Redesigning an antibody Fv against a recombinase catalytic domain

The target was a resolvase/invertase-type recombinase catalytic domain-containing protein from Eubacteriales.

Target sequence: MEKIKQAWIYCAIDAPEDTHGRLKEQFKRLYDYAEQGEFETIGSSSDCGSRPLMDRPGFRHFIEVAKKGRANVMLVINRNPLSYSSMQLAQIQAMAESLNVEIWSPQEGRIF

Starting heavy (HC) and light (LC) variable domains, each numbered sequentially: VH: QVQLQQPGTDLVKPGASVKLSCKASGYTFTSYSMHWVKQRPGQGLEWIGNIYPSVGKINQNEKFKNKATLTVDKSSSTAYMHLSSLTSEDSAVYYCAIKYRFAFYWGQGTTLTVSS VL: DIVMTQSQKFMSTSVGDRVSVTCKASQNVYNNVAWYQQKPGQSPKALIYSFGQRLSGVPDRFTGSGSGTDFTLTISDVQSEDLTEYFCEQSHALPLTFGGGTKLEIK

The predicted pose of the binder on its target:
């Protein structure tokens, strides 16, 4: 049975402002990746700064979208927008499992 | 290329029901949700809802919950919208559309006229 | 529901001019905005999607800008076939909502 992949593109940078167009660059790479993988891309959000992931407005919006069943995949450029901490990444994995969502990147494929 | 084929017109009487169709081709029907949009002159565009053909999941605008029922026939790659208890307010162009590459790709539209 | 407001219903312009159509969201929609062109008697045609990206086959004279709540579709070097109606759409939240439209007319 084929599973629909309802993808949300999440872009993030650690800088407090995106003065170099890095969010748009991440979006373009993820858009291209989604086309190749037949993801239905339904929306995107982004965050700037160093807040913990669960406090970021753009990421929290993805959680809301996922809870409503509108998306079941999050696309990120790599693990860095999520966290550099292995403990935080494990928490993110547990969250993804509880919401029945997958997290994918171009370089790694399915991260979680 | 994506094609969404809809009948051009339909004329119905108040109080009746109608089932509008949208035949899809040029893409994998079960990979994308099918959306329905109402357009009346002067009223703009209103999103009615969508349906995911593979699993039958529906998201629907609360405004249309008691008006429209969305279904699909996967074997014919056809989406349907059933409109009930028709009134003059239901006279409009109804589009089916898929959300592909973050934008809608629209069918031809069906002009529904409800007149006594 | 998120309200998408196009404050100008009509705009006058001339062939060769530069014109900007605006769209304001009632709340932050990030970059989840698309722009459509609709000619009389036709279905809408997508022009611009997230982050102002042009869809394939859309002329370079169409550019999109803005994020958050304020969005702009700019048409440089307006052609006669561009004198029609344009509207925005947000996909940040359900229900999906559309702007009321802006019709470009000959000056």
């Amino acid at each position: 049975m084929e599973k629909i992949k309802q993808a949300w593109i999440y872009c993030a940078i650690d800088a407090p402002e995106d003065t170099h167009g890095r969010l748009k660059e991440q979006f373009k790479r993820l858009y291209d990746y989604a086309e190749q993988g037949e993801f239905e891309t339904i929306g995107s959000s982004s965050d700037c700064g160093s807040r913990p992931l669960m406090d970021r407005p753009g990421f929290r919006h993805f959680i809301e979208v996922a809870k409503k069943g509108r998306a079941n995949v999050m696309l990120v450029i790599n693990r860095n927008p999520l966290s550099y901490s292995s403990m935080q990444l494990a928490q993110i994995q547990a969250m993804a499992e509880s919401l029945n969502v997958e997290i994918w990147s171009p370089q790694e494929g399915r991260i979680f | 290329q994506v094609q969404l084929q809809q009948p051009g017109t339909d004329l119905v009487k108040p109080g009746a029901s109608v089932k509008l169709s949208c035949k899809a081709s040029g893409y994998t029907f079960t990979s994308y949700s099918m959306h329905w949009v109402k357009q009346r002159p002067g009223q703009g565009l209103e999103w009615i809802g969508n349906i995911y053909p593979s699993v039958g999941k529906i998201n629907q605008n609360e405004k249309f919950k008691n008006k429209a029922t969305l279904t699909v026939d996967k074997s014919s790659s056809t989406a349907y919208m059933h409109l009930s208890s028709l009134t003059s307010e239901d006279s409009a162009v109804y589009y089916c559309a898929i959300k592909y590459r973050f934008a809608f790709y629209w069918g031809q539209g069906t002009t529904l006229t409800v007149s006594s | 529901d998120i309200v998408m407001t196009q404050s100008q219903k009509f705009m006058s312009t001339s062939v060769g001019d530069r014109v900007s159509v605006t769209c304001k969201a009632s709340q932050n929609v990030y970059n989840n905005v698309a722009w459509y062109q609709q000619k009389p008697g036709q279905s809408p045609k997508a022009l611009i999607y997230s982050f102002g990206q042009r869809l394939s086959g859309v002329p370079d004279r169409f550019t999109g800008s803005g994020s958050g709540t304020d969005f702009t579709l700019t048409i440089s070097d307006v052609q006669s076939e561009d004198l029609t109606e344009y509207f925005c759409e947000q996909s940040h939240a359900l229900p999906l909502t559309f702007g009321g439209g802006t019709k470009l007319e000959i000056k």

Every structure and outcome here was predicted by computer, and none was measured in an assay.

The first design made the replacement HC S31V in CDR-H1, where the serine only grazed the target's Glu38 and Glu40. Relative to the starting antibody, S31V was likely neutral for binding. The valine rested against Glu38, but a small greasy side chain probably had little to gain beside a charged one. The starting antibody remained the current lead.

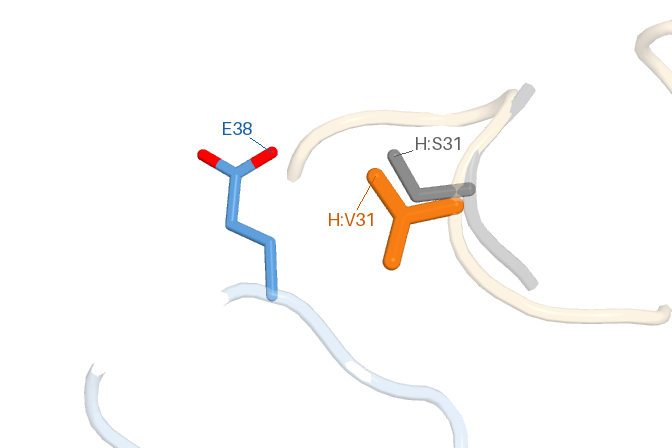
HC S31V beside target Glu38, with the old side chain in gray, the new one in orange and target residues in blue. Here and below, any dashes link polar atoms that lie close in one sampled model; the text goes by what most predictions agree on, which may be fewer bonds.

The next design combined HC S54T + LC S91A. HC Ser54, in CDR-H2, lay in light contact with the target's Glu2 and Ile4, while LC Ser91, in CDR-L3, made a hydrogen bond from its backbone to target Arg70. This variant showed poorer predicted binding and was dropped. It could not be placed reliably on the target, so there were no new contacts to read. Alanine can make the same backbone bond as serine, so the old contacts offered no simple explanation, and either replacement could have been responsible.

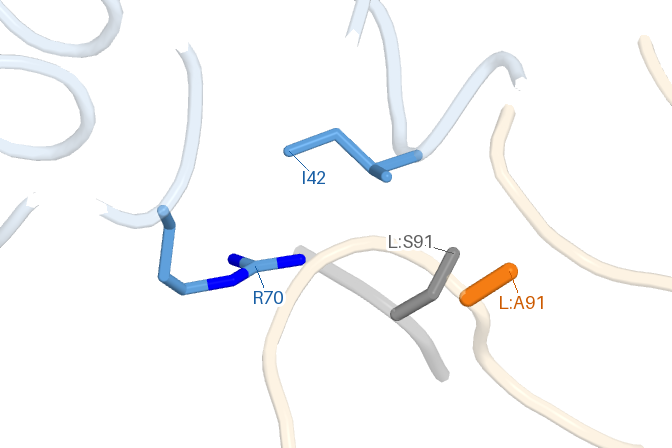
LC S91A with target Ile42 and Arg70.

Then came HC N59Y, at a CDR-H2 asparagine that had no consistent contact with the target. The result was likely a poorer binder than the current lead, and it was set aside. Its binding geometry was uncertain, and the contacts did not explain why a larger, aromatic side chain should be costly here.

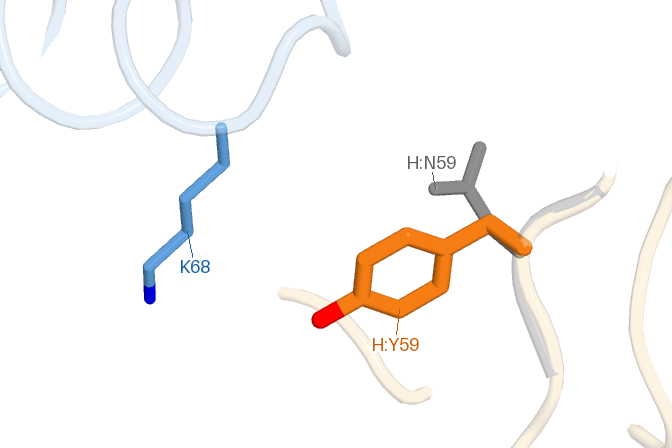
HC N59Y, overlaid on the earlier pose, with target Lys68.

HC Y52F + LC S50F changed the second CDR of both chains. HC Tyr52 lay against the target's Ile4 and Gln6 and hydrogen-bonded to Gln6, and LC Ser50 sat against target Phe27. The pair was predicted to be strongly detrimental to binding, and the lead stayed as it was. No dependable complex emerged. Phenylalanine lacks the hydroxyl that lets a tyrosine side chain form hydrogen bonds, and a ring in place of the small serine may have crowded Phe27, but the two effects could not be separated.

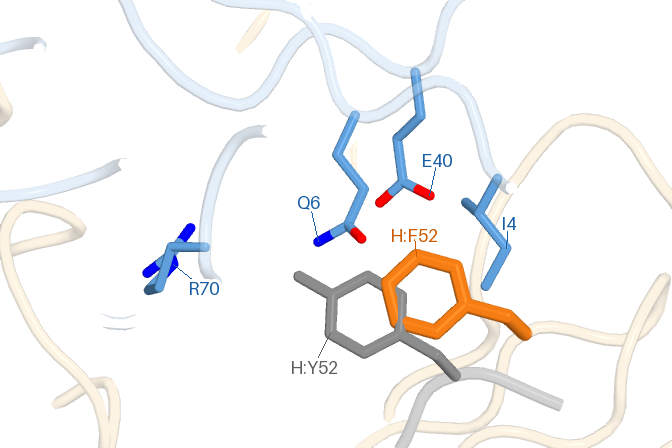
HC Y52F with target Ile4, Gln6, Glu40 and Arg70.

LC S91N returned to the serine whose backbone bonded to target Arg70, this time changing it alone. The S91N variant showed weaker modelled binding and was not kept. Its placement was again uncertain. Asparagine is bulkier than serine, yet the smaller alanine had also been part of an unfavorable design. Perhaps serine's particular size and hydroxyl helped to shape the loop that presented the backbone to Arg70.

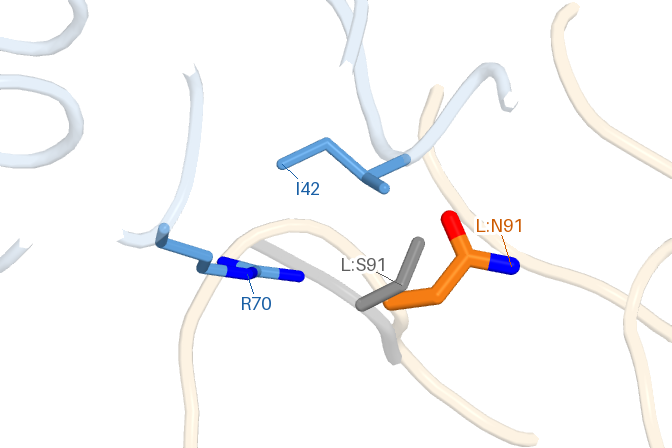
LC S91N, overlaid on the earlier pose, with target Ile42 and Arg70.

The following design was LC N32H + S50E. Asn32, in CDR-L1, contacted the target's Ser44 and hydrogen-bonded to both its backbone and its side chain, while Ser50 faced target Phe27. This was likely a much poorer binder than the current lead, and both replacements were discarded. With no trustworthy structure, the reasons could only be inferred. Histidine may not have reproduced the geometry of the asparagine amide, and glutamate would have brought a charge up against a hydrophobic ring.

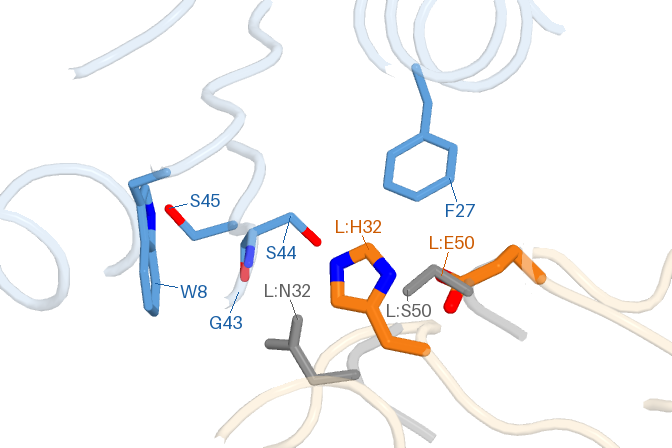
LC N32H + S50E with target Trp8, Phe27, Gly43, Ser44 and Ser45.

Next was LC Y30F + A93D. Tyr30, in CDR-L1, lay on the target's Ser45 and Gly58 and hydrogen-bonded to the Gly58 backbone. Ala93, in CDR-L3, just brushed target Arg70. Together the replacements were likely beneficial for binding, and this design became the current lead. Phe30 gave up the hydrogen bond and settled against Pro57, Gly58 and His61 in a target helix. Asp93 also reached His61 and formed salt bridges with target Lys68 and Arg70. A nonpolar ring suits a proline and glycine surface, and a carboxylate suits a basic patch, so either or both may have helped.

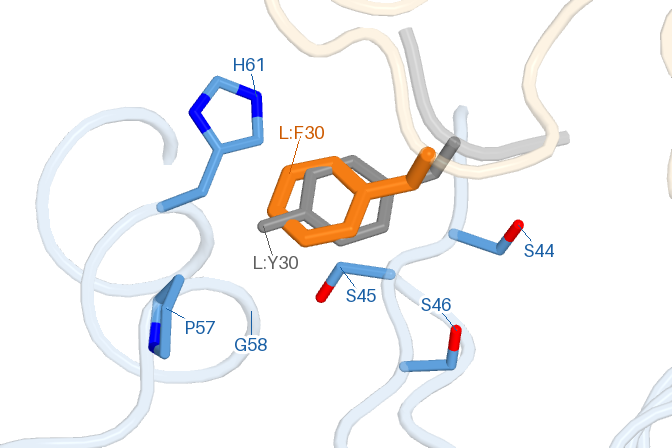
LC Y30F with target Ser44, Ser45, Ser46, Pro57, Gly58 and His61.

On that new background came HC S33Y + LC N32Y. HC Ser33, in CDR-H1, bonded to target Glu40 through both backbone and side chain, and LC Asn32 still held its hydrogen bonds to target Ser44. The variant showed far poorer predicted binding and was abandoned. It had no well-defined position on the target. Both sites had used short polar side chains to meet a target strand at close range, and tyrosine was probably too long for at least one of them.

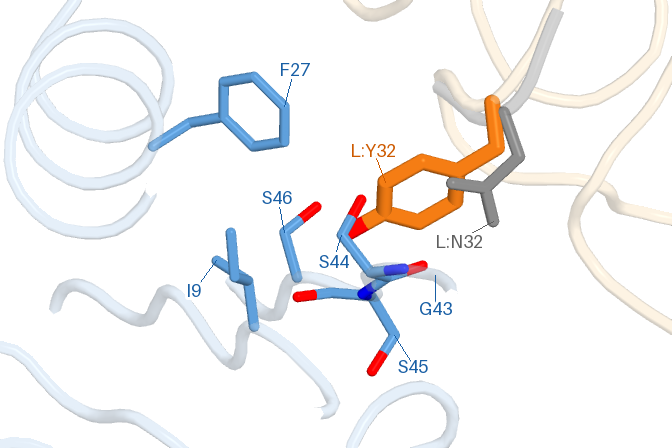
LC N32Y, overlaid on the earlier pose, with target Ile9, Phe27, Gly43, Ser44, Ser45 and Ser46.

HC R101F moved the search into CDR-H3. In the current lead, Arg101 lay along the target's Tyr31 and bonded to it through its own backbone. With phenylalanine there, the antibody was likely a much poorer binder, so the arginine stayed. The complex could not be modelled with confidence. A flexible, positively charged chain may have suited this spot better than a rigid ring, particularly with target Glu35 nearby, which had formed a salt bridge with Arg101 in the starting complex.

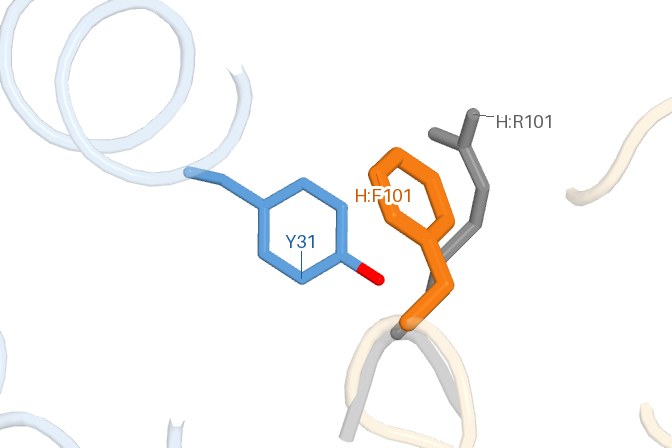
HC R101F, overlaid on the earlier pose, with target Tyr31.

HC Y32L + S33L altered neighboring positions in CDR-H1. Tyr32 made only glancing contact with the target's Glu35 and Glu40, whereas Ser33 was hydrogen-bonded to Glu40. The pair was expected to be detrimental to binding and was not carried forward. No reliable arrangement was found. Leucine side chains offer no hydrogen bonds to carboxylates, which may explain the loss, although Ser33 was never changed on its own.

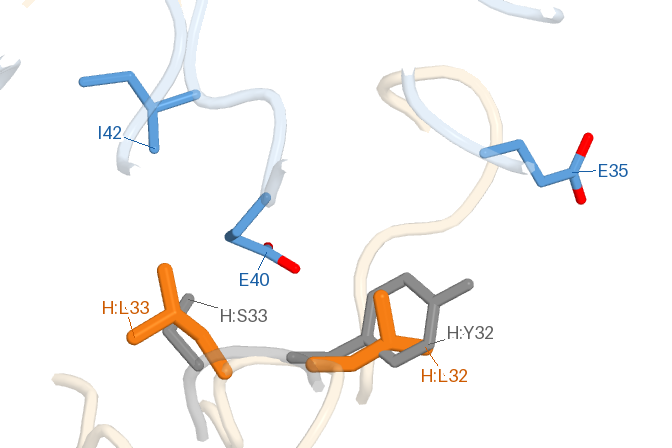
HC Y32L + S33L with target Glu35, Glu40 and Ile42.

The next replacement was HC F102L in CDR-H3. Phe102 sat in a largely hydrophobic site formed by the target's Ile9, Phe27, Tyr31, Thr41, Ile42 and Gly43. The F102L variant showed much better predicted binding and took over as the current lead. Leucine kept the contacts with Phe27 and Thr41 through Gly43, but let go of Ile9 and Tyr31. Meanwhile, CDR-H1 engaged the target's N-terminus. HC Thr30 touched Glu2 and made a backbone-to-backbone hydrogen bond with Lys3, and HC Ser31 bonded to the backbone of Met1. The smaller, still hydrophobic side chain may have let the heavy chain seat itself more favorably.

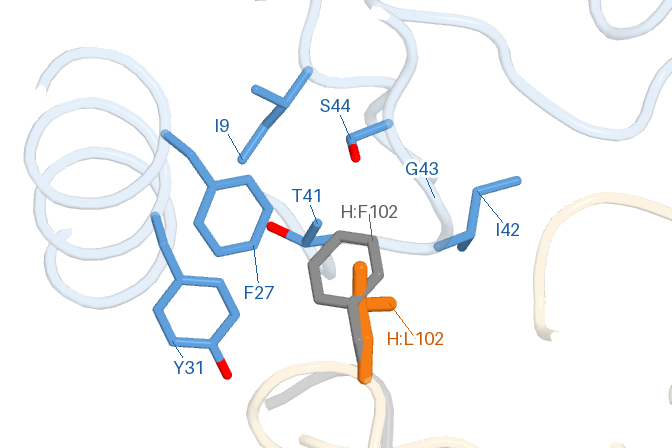
HC F102L with target Ile9, Phe27, Tyr31, Thr41, Ile42, Gly43 and Ser44.

HC R101K + LC H92N followed. HC Arg101 still lay along target Tyr31 with its backbone bond, and LC His92, in CDR-L3, leaned on target His61 and bonded to it through its backbone. This was likely a better binder than the current lead, which it replaced. Lys101 preserved the contacts with Tyr31 as well as the positive charge. Asn92 kept those with His61, adding a side-chain hydrogen bond to it and a backbone bond to target Arg70. Elsewhere, HC Val55 met target Ile4 and HC Lys57 bonded to target Gln6, while LC Phe30 traded target Ser46 for His61 and LC Asp93 lost its salt bridge to Arg70. The added hydrogen bonding was a plausible source of the gain, but neither replacement was tested alone.

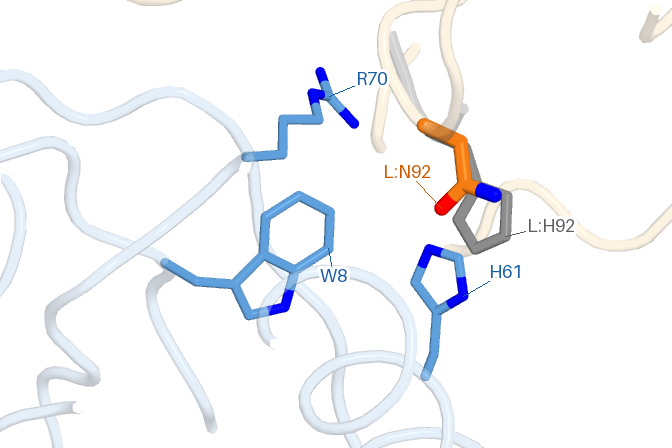
LC H92N with target Trp8, His61 and Arg70.

Then came HC S54A + LC D93E. By now HC Ser54 touched target Glu2 and hydrogen-bonded to the backbone of Lys3, while LC Asp93 only skimmed target His61 and Arg70. The pair was likely neutral for binding, and the lead was unchanged. Ala54 stayed against Glu2 without the hydrogen bond, and the longer Glu93 rested on His61. Either both changes mattered little, or a small loss offset a small gain.

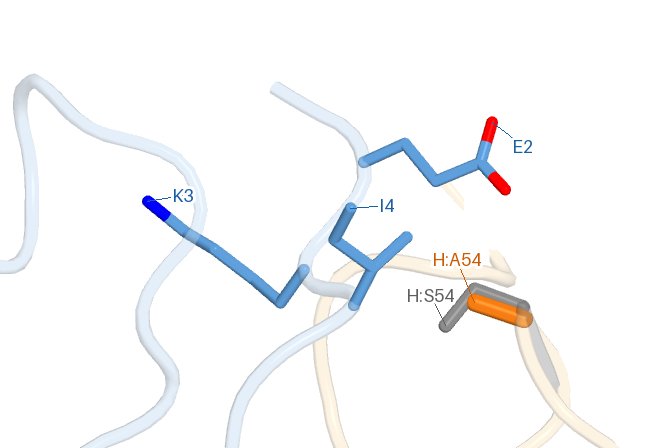
HC S54A with target Glu2, Lys3 and Ile4.

HC T28I + L102S paired a CDR-H1 threonine that had no lasting target contact with the leucine nestled against the target's Phe27, Thr41, Ile42 and Gly43. This variant showed poorer predicted binding and was not retained. Ile28 likewise stayed clear of the target, and Ser102 left the leucine's partners, only brushing target Tyr31. LC Tyr49 and Gln53 picked up contact with Phe27, but the heavy chain lost its hydrogen bonds from Thr30 to target Lys3 and from Tyr32 to target Glu35, along with the contact between Tyr52 and target Glu40. The small polar serine was the likelier cause, though this design did not isolate it.

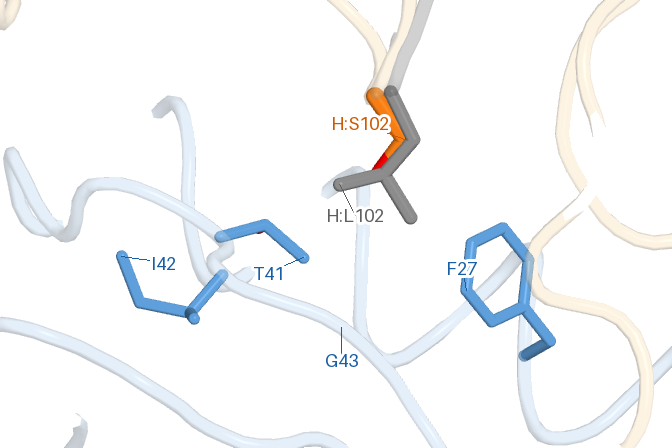
HC L102S with target Phe27, Thr41, Ile42 and Gly43.

HC L102N changed that same leucine alone, in its site between target Phe27 and the Thr41 to Gly43 stretch. It was likely a poorer binder than the current lead, so leucine was kept. Asn102 made only faint contact with Ile42 and Gly43. HC Tyr52 gained a hydrogen bond to target Gln6 and LC Tyr49 reached Phe27, but HC Thr30 and Ser31 lost their hold on the target's N-terminus. Since asparagine is close to leucine in size, this suggested that the site needed hydrophobic character as well as a suitable volume.

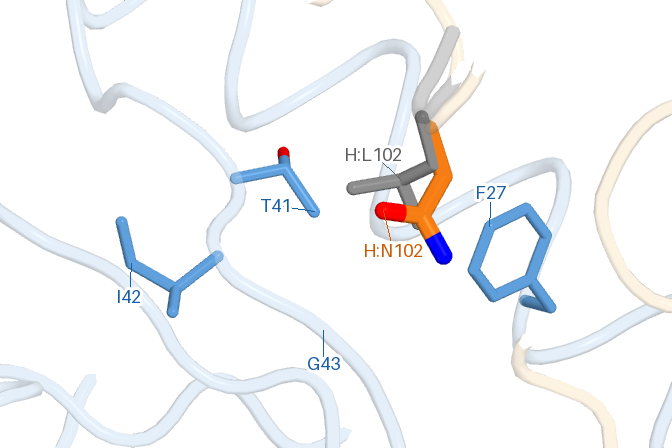
HC L102N with target Phe27, Thr41, Ile42 and Gly43.

The best design overall therefore carried HC R101K + F102L and LC Y30F + H92N + A93D. It was predicted to bind far better than the starting antibody, with a confidently modelled interface.

Its sequence was: VH: QVQLQQPGTDLVKPGASVKLSCKASGYTFTSYSMHWVKQRPGQGLEWIGNIYPSVGKINQNEKFKNKATLTVDKSSSTAYMHLSSLTSEDSAVYYCAIKYKLAFYWGQGTTLTVSS VL: DIVMTQSQKFMSTSVGDRVSVTCKASQNVFNNVAWYQQKPGQSPKALIYSFGQRLSGVPDRFTGSGSGTDFTLTISDVQSEDLTEYFCEQSNDLPLTFGGGTKLEIK

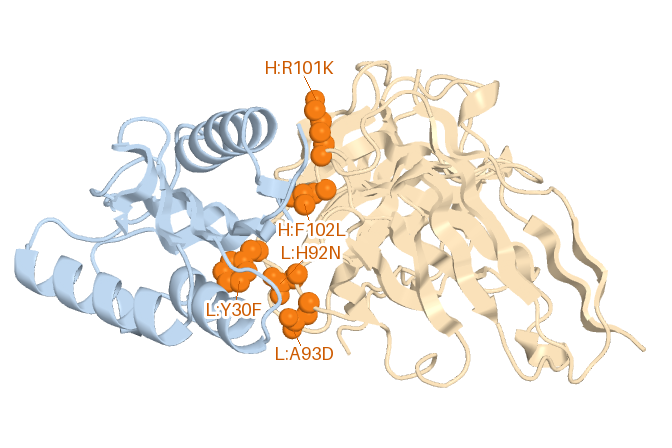
The whole final complex, with the target in pale blue, the binder in pale orange and side chains that differ from the start as orange spheres.

So what did this target want from a binder? Above all, the predictions favored a medium-sized hydrophobic side chain at HC 102, against target Phe27 and Thr41 through Gly43. Leucine outperformed phenylalanine, and designs with serine or asparagine fell behind it. Next door, at HC 101, they favored a flexible basic residue along target Tyr31 over an aromatic ring. Around target Pro57, Gly58, His61 and Arg70, they favored LC Phe30, Asn92 and an acidic residue at 93, though each was introduced alongside another replacement.

The predictions also favored keeping the short polar residues: HC Ser33 for target Glu40, LC Asn32 for Ser44, LC Ser91 beside Arg70 and LC Ser50 against Phe27. The same went for HC Tyr52 near target Gln6. Much of that evidence came from paired changes with uncertain structures, but it argued against adding bulk at the short polar sites or removing their hydrogen-bonding groups, and a separate design argued against tyrosine at HC 59. HC 31 accepted valine in the starting antibody, and HC 54 later accepted alanine in a pair, but neither design brought a predicted gain.